# Mutating a nanobody against a DUF86 domain-containing protein

The target is a DUF86 domain-containing protein from Planctomycetota.

Target sequence: MQRDKGLLLDMKRAAMLILQFAEQMSFDKFRSDLKTQSAIIHQFLVIGEVAKLLSEDFRKSNPEIPWSAMARMRDKLIHHYRGVDLREIWNAAELEISKLLSFLNKHLPEQ

Starting nanobody, numbered sequentially along the chain: QVQLVESGGGVVQPGRSLRLSCAASGSDVVYLNMGWYRQAPGKQRELVASINIILGTTNYADSVKGRFTISRDNSKNTMYLQMNSLKPEDTAVYYCYARVHDLEIPSLSAREDYWGQGTQVTVSS

Folding the sequences together gives this model.
Amino acid sequence: MQRDKGLLLDMKRAAMLILQFAEQMSFDKFRSDLKTQSAIIHQFLVIGEVAKLLSEDFRKSNPEIPWSAMARMRDKLIHHYRGVDLREIWNAAELEISKLLSFLNKHLPEQ
Amino acid sequence: QVQLVESGGGVVQPGRSLRLSCAASGSDVVYLNMGWYRQAPGKQRELVASINIILGTTNYADSVKGRFTISRDNSKNTMYLQMNSLKPEDTAVYYCYARVHDLEIPSLSAREDYWGQGTQVTVSS
Repeated sequence: MQRDKGLLLDMKRAAMLILQFAEQMSFDKFRSDLKTQSAIIHQFLVIGEVAKLLSEDFRKSNPEIPWSAMARMRDKLIHHYRGVDLREIWNAAELEISKLLSFLNKHLPEQ
Repeated sequence: QVQLVESGGGVVQPGRSLRLSCAASGSDVVYLNMGWYRQAPGKQRELVASINIILGTTNYADSVKGRFTISRDNSKNTMYLQMNSLKPEDTAVYYCYARVHDLEIPSLSAREDYWGQGTQVTVSS
């Protein structure tokens, strides 16, 4: 329980960093920006690691979050770095991070 | 929608202090950056201080470094500017600023800038 809270705070920080790194950026710019690509991919590795480390009870209690998909994305990024699908990464940043942050804000005390 | 309300402005003598507050309220959002700008009569609006909400880093205009301190309340959504050793050249309307991401819209384009209405600070003998 205390360990899950610390993990969720790490996940929230990583998700917020993805938004920061993608600020004022299009996919076309992202595709050519190796620093931003690396920064965002690193944060997705953190998110996926947290998804693997959260307690089974917490994950089962919150099935609306695709914990397994997040963990699989991390594994894909580690094992197939050269074959990274930048569109997939960008789509996750664009479409899923806001949903994850909404969930995290509801489960974490404000400040 | 985010609403920003400033308070704490007023008239003070040189060398004195003021503390500005900015209360932020609104829909389900993530605050990315907050800060203070000021505009003196006949001048363009200039950055005074900002805080990156994610990284916690602060930035100050050279003219206020060492005199002004930006901070955020632990209860979130309230930001402060402590203004010490005030000078006549600090006379301006001070505006609270926030950049947010609206969590109800799952798109990176949901980032918006919000400004307060401003609070007057006057430093005169």

None of these binders has been made or tested, so every structure and binding effect here is a computed prediction.

## S107A

Ser107, in the binder's CDR3 loop, forms a backbone-to-backbone hydrogen bond with target Glu94. Predicted binding deteriorates after S107A, and the starting design remains the current lead.

The variant cannot be placed on the target with confidence. Alanine has the same backbone groups, so the old contact does not explain the loss. Perhaps the serine hydroxyl helps shape the loop.

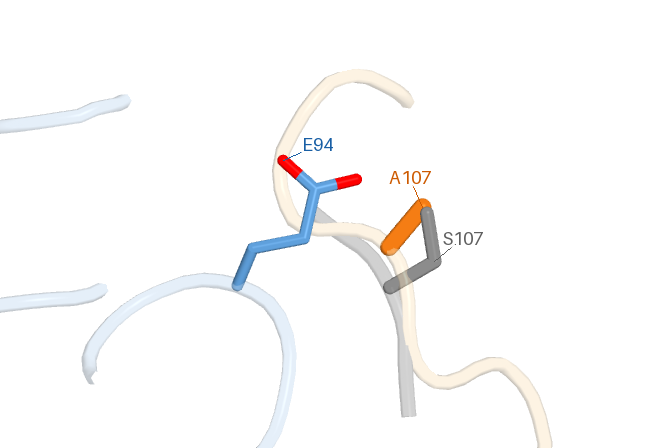
S107A beside target Glu94, with the old side chain in gray, the new one in orange and the target in blue. In every panel, a dashed line is a polar contact in that particular model; the description keeps to bonds found in a majority of the models.

## L32N

Leu32, in the binder's CDR1, only grazes target Leu19. By the model's reckoning, the L32N variant is a much weaker binder than the current lead.

No reliable bound arrangement emerges. A polar amide may be a poor neighbor for the target's leucine, or Leu32 may support its own loop.

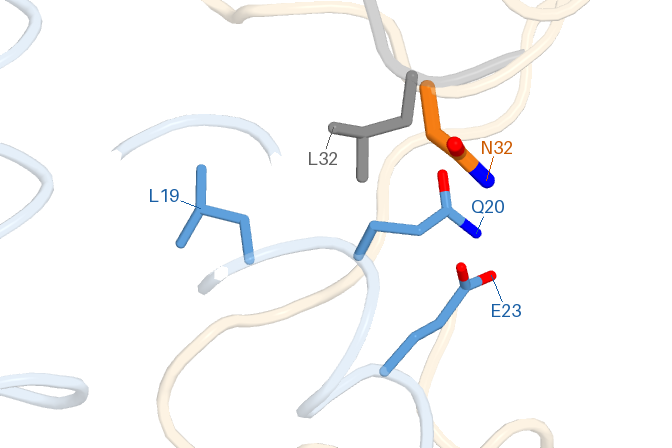
L32N laid onto the earlier design's pose, near target Leu19, Gln20 and Glu23.

## E104S and R111G

Both mutations fall in the binder's CDR3. Glu104 has no lasting contact with the target, while Arg111 hydrogen-bonds to the backbone of target Leu19 and rests against Glu23. If I had to sum up the pair's predicted effect, it'd be "much better". This variant becomes the current lead, and both mutations carry forward.

Neither new residue steadily touches the target, but the interface changes elsewhere. Binder Leu32 now meets target Gln20 and Glu23, binder His101 hydrogen-bonds to Glu23, and binder Val30 leaves target Met16. Removing the bulky arginine may let the surfaces settle closer, though its effect cannot be separated from that of E104S.

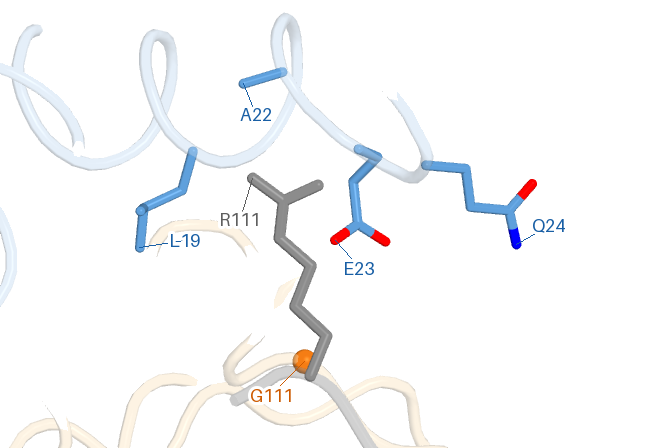
R111G with target Leu19, Ala22, Glu23 and Gln24.

## P106I

The binder's Pro106, also in CDR3, brushes target Glu94, Leu95 and Ser98. The P106I variant shows sharply reduced binding in the prediction.

Isoleucine still skims Glu94 and Leu95, but the binder shifts, and its Leu32 loses target Leu19, Gln20 and Glu23. Proline restricts the backbone, so its job may be to hold CDR3 in a shape that seats the other loops.

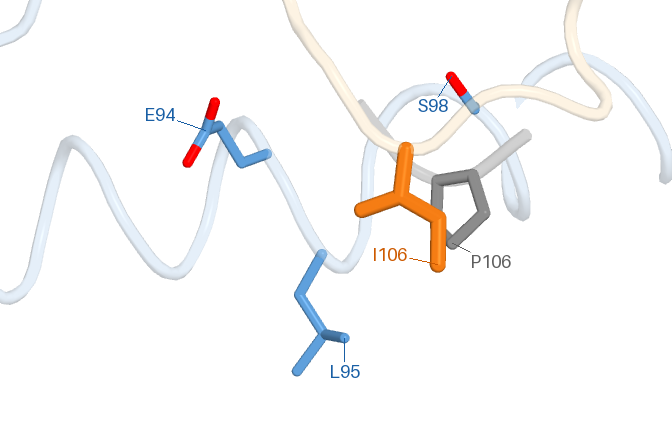
P106I with target Glu94, Leu95 and Ser98.

## I53S

Ile53 sits in the binder's CDR2 and makes no consistent contact with the target. Modelled binding deteriorates badly after I53S.

The binder's placement becomes uncertain, with no direct contact at this position to account for it. The isoleucine might brace CDR2 from within, which a small polar serine would do poorly.

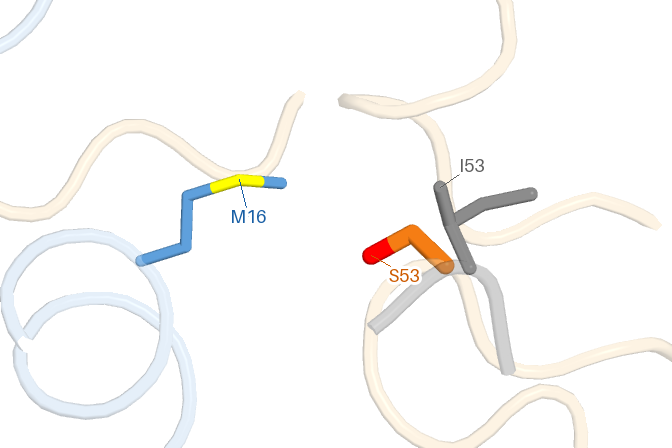
I53S overlaid on the earlier design's pose, with target Met16.

## I54M

Next door, binder Ile54 nestles against target Met16, Leu17 and Gln20 and makes a backbone hydrogen bond to Arg13. The model rates the I54M variant a weaker binder than the current lead.

Methionine lies against Arg13, Met16 and Leu17, without the hydrogen bond or the Gln20 contact. Binder Leu32 also loses target Leu19 and Gln20, and binder His101 loses its bond to target Glu23. Being hydrophobic is apparently not enough here, and isoleucine's compact, branched shape may matter.

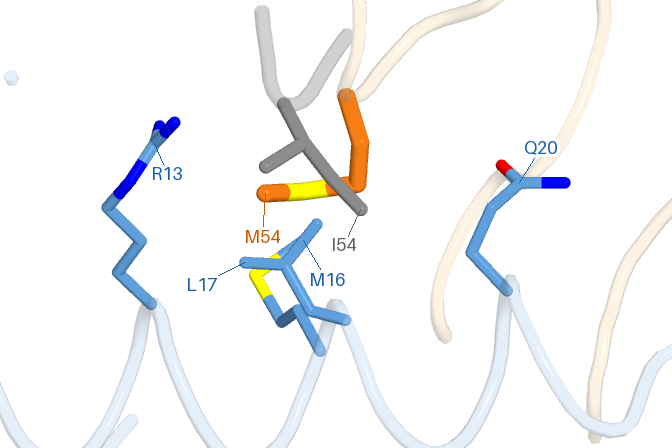
I54M with target Arg13, Met16, Leu17 and Gln20.

## L108F

Leu108, in the binder's CDR3, fills a largely nonpolar patch formed by target Ala22, Trp90, Ala93 and Glu94. In a word, the prediction for L108F is "worse".

The ring keeps Ala22, Trp90 and Ala93 and reaches target Ile18 and Leu19, but gives up Glu94. Binder Ser107 loses its backbone bond to that glutamate, and binder Leu32 loses target Gln20. The larger side chain seems to fit only by displacing its neighbors.

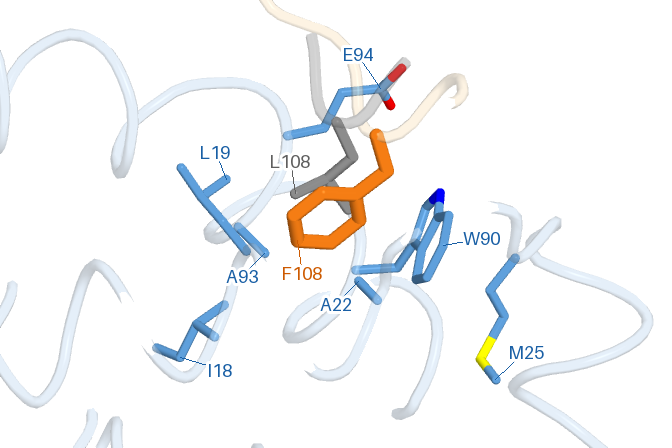
L108F among target residues including Ile18, Leu19, Ala22, Trp90, Ala93 and Glu94.

## N33P and L108N

This variant changes binder Asn33, a CDR1 residue with no stable target contact, along with Leu108 in the patch by target Trp90. It shows greatly reduced predicted binding.

The model finds no convincing complex. Asparagine would be costly to bury in a nonpolar patch, and proline could distort CDR1, so either mutation might be responsible.

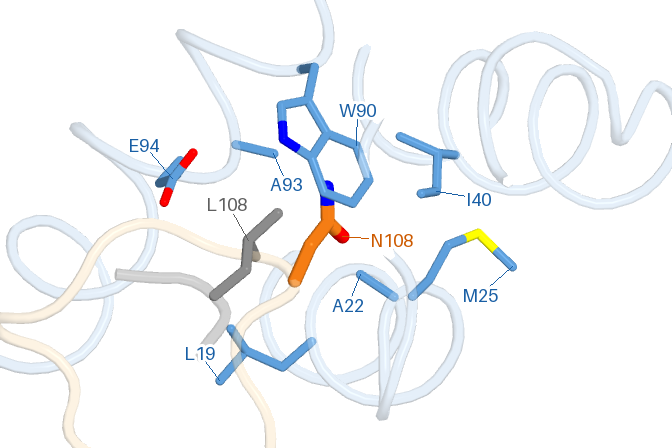
L108N laid onto the earlier design's pose, near target residues including Ala22, Trp90, Ala93 and Glu94.

## H101Y

His101, in the binder's CDR3, leans on target Leu19 and hydrogen-bonds to Glu23. Predicted binding remains comparable after H101Y, so the current lead keeps its histidine.

Tyrosine preserves both interactions and also presses against Glu23. Either side chain offers a flat ring with a hydrogen-bond donor, which probably explains the tolerance.

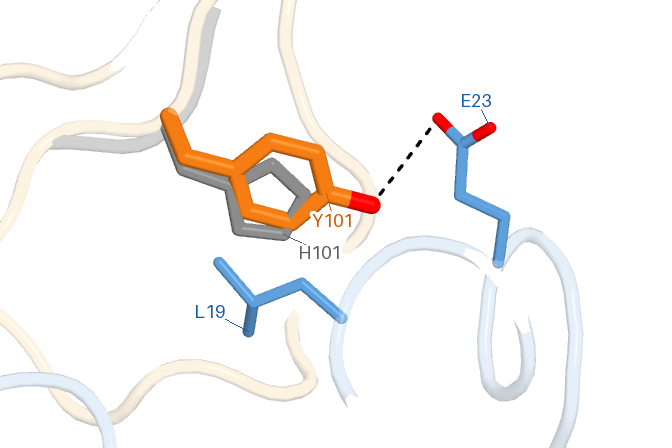
H101Y with target Leu19 and Glu23.

## Y31F and D102F

Binder Tyr31 in CDR1 lightly touches target Met16, and binder Asp102 in CDR3 lightly touches target Ser98. By the model's reckoning, putting phenylalanine at both makes a much weaker binder than the current lead.

Those faint contacts persist, but binder Leu32 loses target Leu19 and Glu23, and binder His101 no longer bonds to Glu23. The removed polar groups may help organize the loops, although the pair does not reveal which matters.

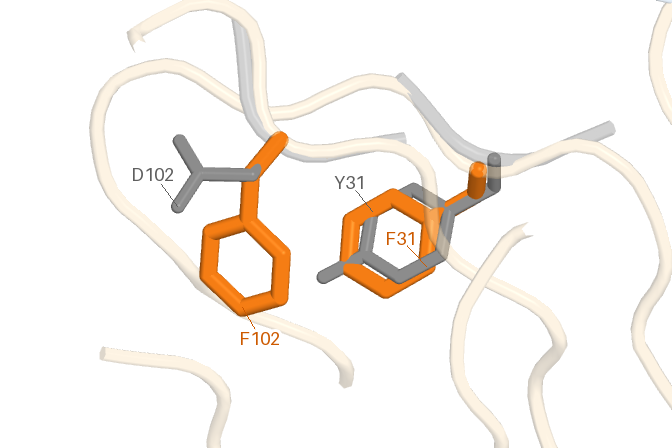
Y31F and D102F, with no target residue close enough to be drawn.

## D28F and Y31F

Asp28, in the binder's CDR1, hydrogen-bonds to target Ser102, while binder Tyr31 grazes target Met16. My one-word summary of the prediction for D28F with Y31F is "worse".

Phe31 still grazes Met16, but Phe28 finds no steady partner, and binder Leu103 loses contact with Ser102. The missing hydrogen bond is a plausible cause, though Y31F may contribute.

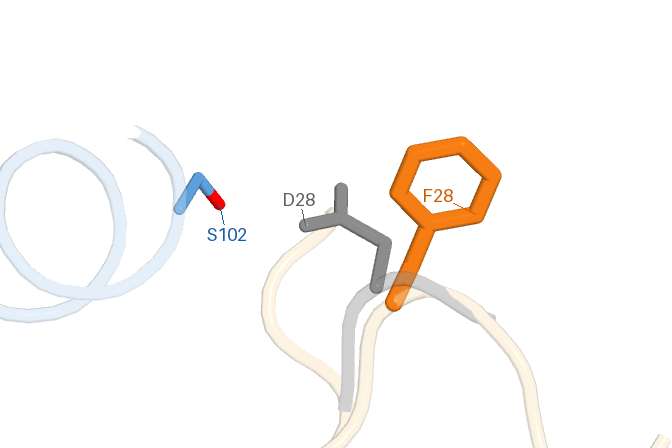
D28F with target Ser102.

## D102H and L108T

In the binder's CDR3, Asp102 skims target Ser98, and Leu108 sits against target Ala22, Trp90, Ala93 and Glu94. The variant with D102H and L108T shows a steep drop in computed binding.

It has no dependable placement on the target. Threonine is shorter and more polar than leucine and may leave the patch underfilled, but the histidine could also be at fault.

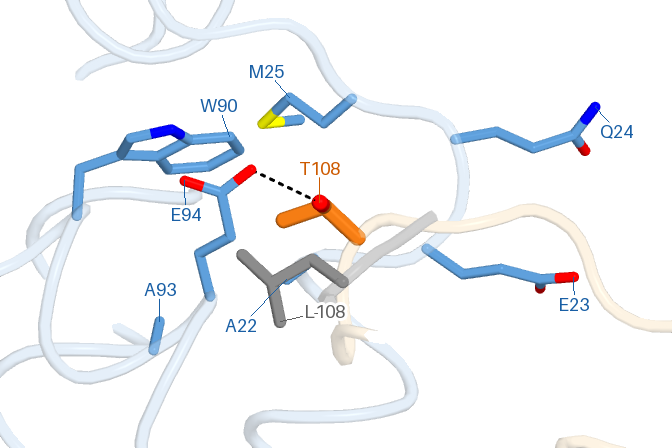
L108T with target residues including Ala22, Trp90, Ala93 and Glu94.

## I54Y

This mutation puts an aromatic ring in place of binder Ile54, which contacts target Arg13, Met16, Leu17 and Gln20. Predicted binding deteriorates severely after I54Y.

Tyrosine rests on Arg13 and Met16, losing Leu17, Gln20 and the backbone hydrogen bond. Binder Val30 regains target Met16, but binder Leu32 loses target Leu19, and binder His101 switches its bond from target Glu23 to Ser98. As with methionine, a longer side chain seems to unsettle the fit along this helix.

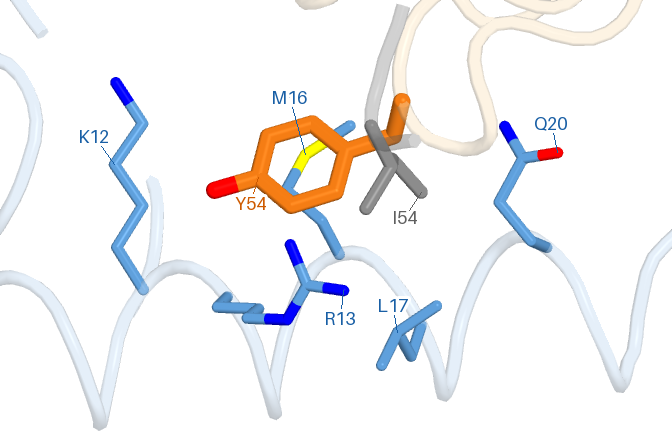
I54Y with target Lys12, Arg13, Met16, Leu17 and Gln20.

## D102G and L103M

Binder Asp102 only brushes target Ser98, whereas its CDR3 neighbor Leu103 lies across target Ser98, Leu101 and Ser102. The model judges the variant with D102G and L103M a far weaker binder than the current lead.

No trustworthy complex results. Glycine could loosen the loop, and flexible methionine could fit the helix less snugly, but the two effects cannot be told apart.

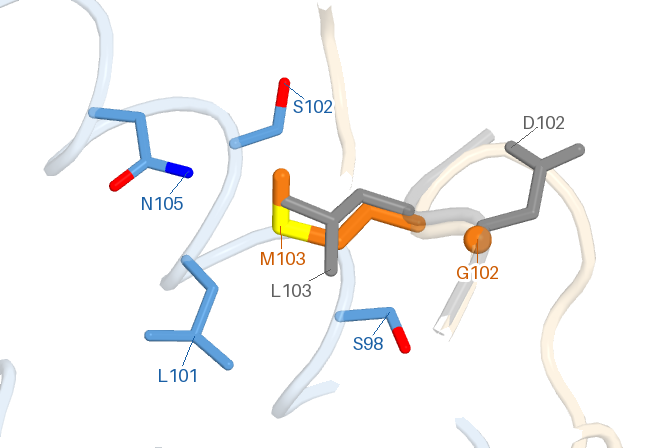
L103M and D102G with target Ser98, Leu101, Ser102 and Asn105.

## D28G and P106N

Binder Asp28 supplies a hydrogen bond to target Ser102, and binder Pro106 lightly meets target Glu94, Leu95 and Ser98. Put briefly, the forecast for D28G with P106N is "much worse".

The model cannot settle on a bound position. Both mutations allow more backbone freedom, and D28G also removes a bonding group. Either could contribute.

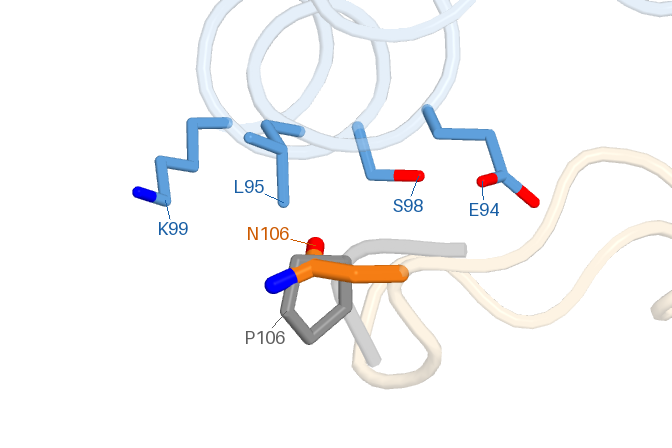
P106N with target Glu94, Leu95, Ser98 and Lys99.

## D28E

Here binder Asp28, the partner of target Ser102, keeps its charge and grows by one methylene group. The D28E variant shows strongly reduced binding in the model.

Glutamate still hydrogen-bonds to Ser102. However, binder Leu32 loses target Leu19 and Gln20, and binder His101 loses its bond to target Glu23. Keeping the bond with a longer side chain may push the binder out of register.

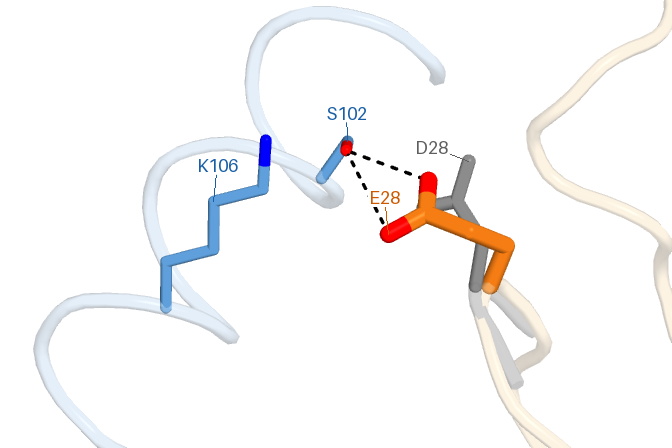
D28E with target Ser102 and Lys106.

## L103K

Binder Leu103 covers target Ser98, Leu101 and Ser102, and this time it changes alone, to a positively charged residue. Expected binding deteriorates sharply after L103K.

The variant yields no credible bound structure. Lysine would probably have to shed water to sit against target Leu101, and none of these partners offers a negative charge in return.

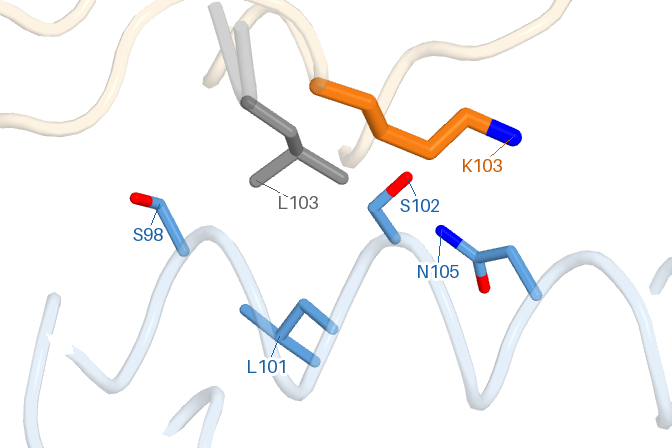
L103K with target Ser98, Leu101, Ser102 and Asn105.

## L55D

Leu55, in the binder's CDR2, makes only glancing contact with target Arg13. By the model's reckoning, the L55D variant is a stronger binder than the current lead, and it takes over that role.

Asp55 also just grazes Arg13, and binder Leu32 loses its contact with target Glu23, so the contacts alone do not explain the gain. A negative charge near the arginine may add longer-range attraction, and aspartate may suit a water-exposed edge better than leucine.

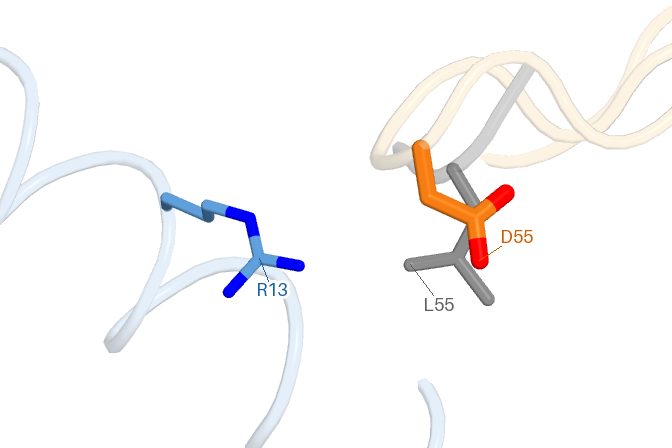
L55D with target Arg13.

## The resulting design

The best design overall carries L55D, E104S and R111G. It is predicted to bind far better than the starting nanobody, with moderate confidence in the modelled interface.

Final sequence: QVQLVESGGGVVQPGRSLRLSCAASGSDVVYLNMGWYRQAPGKQRELVASINIIDGTTNYADSVKGRFTISRDNSKNTMYLQMNSLKPEDTAVYYCYARVHDLSIPSLSAGEDYWGQGTQVTVSS

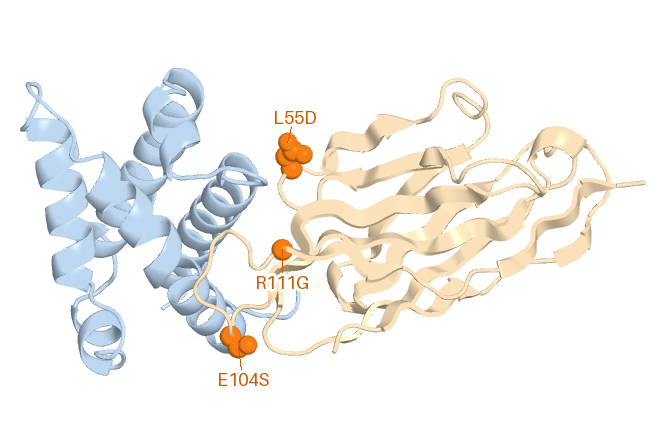
The whole final complex, with the target in pale blue, the binder in pale orange and the changes L55D, E104S and R111G as orange spheres.

## What this target wants from a binder

The predictions favor medium-sized, branched hydrophobic side chains against this mostly helical site. Binder Ile54 covers target Met16, Leu17 and Gln20, and binder Leu32 covers target Met16, Leu19 and Gln20. In CDR3, Leu103 meets target Ser98, Leu101 and Ser102, while Leu108 occupies the patch by target Ala22 and Trp90.

Polar contacts complete the modelled interface. Binder Asp28 bonds to target Ser102, where the shorter acid is preferred. Target Glu23 takes a hydrogen bond from binder position 101, where histidine and tyrosine do about equally well. It also forms a salt bridge with binder Arg99, and binder Asn52 bonds to target Gln20, though no variant probes those two binder residues.

The predicted gains come from the margins: an aspartate at binder position 55 near target Arg13, and small residues at 104 and 111, taken together. The predictions argue against longer or bulkier side chains at binder positions 54 and 108, and against polar or charged replacements for the contacting leucines. They also favor keeping binder Ile53 and Pro106, which touch the target little or not at all but may hold the loops in shape.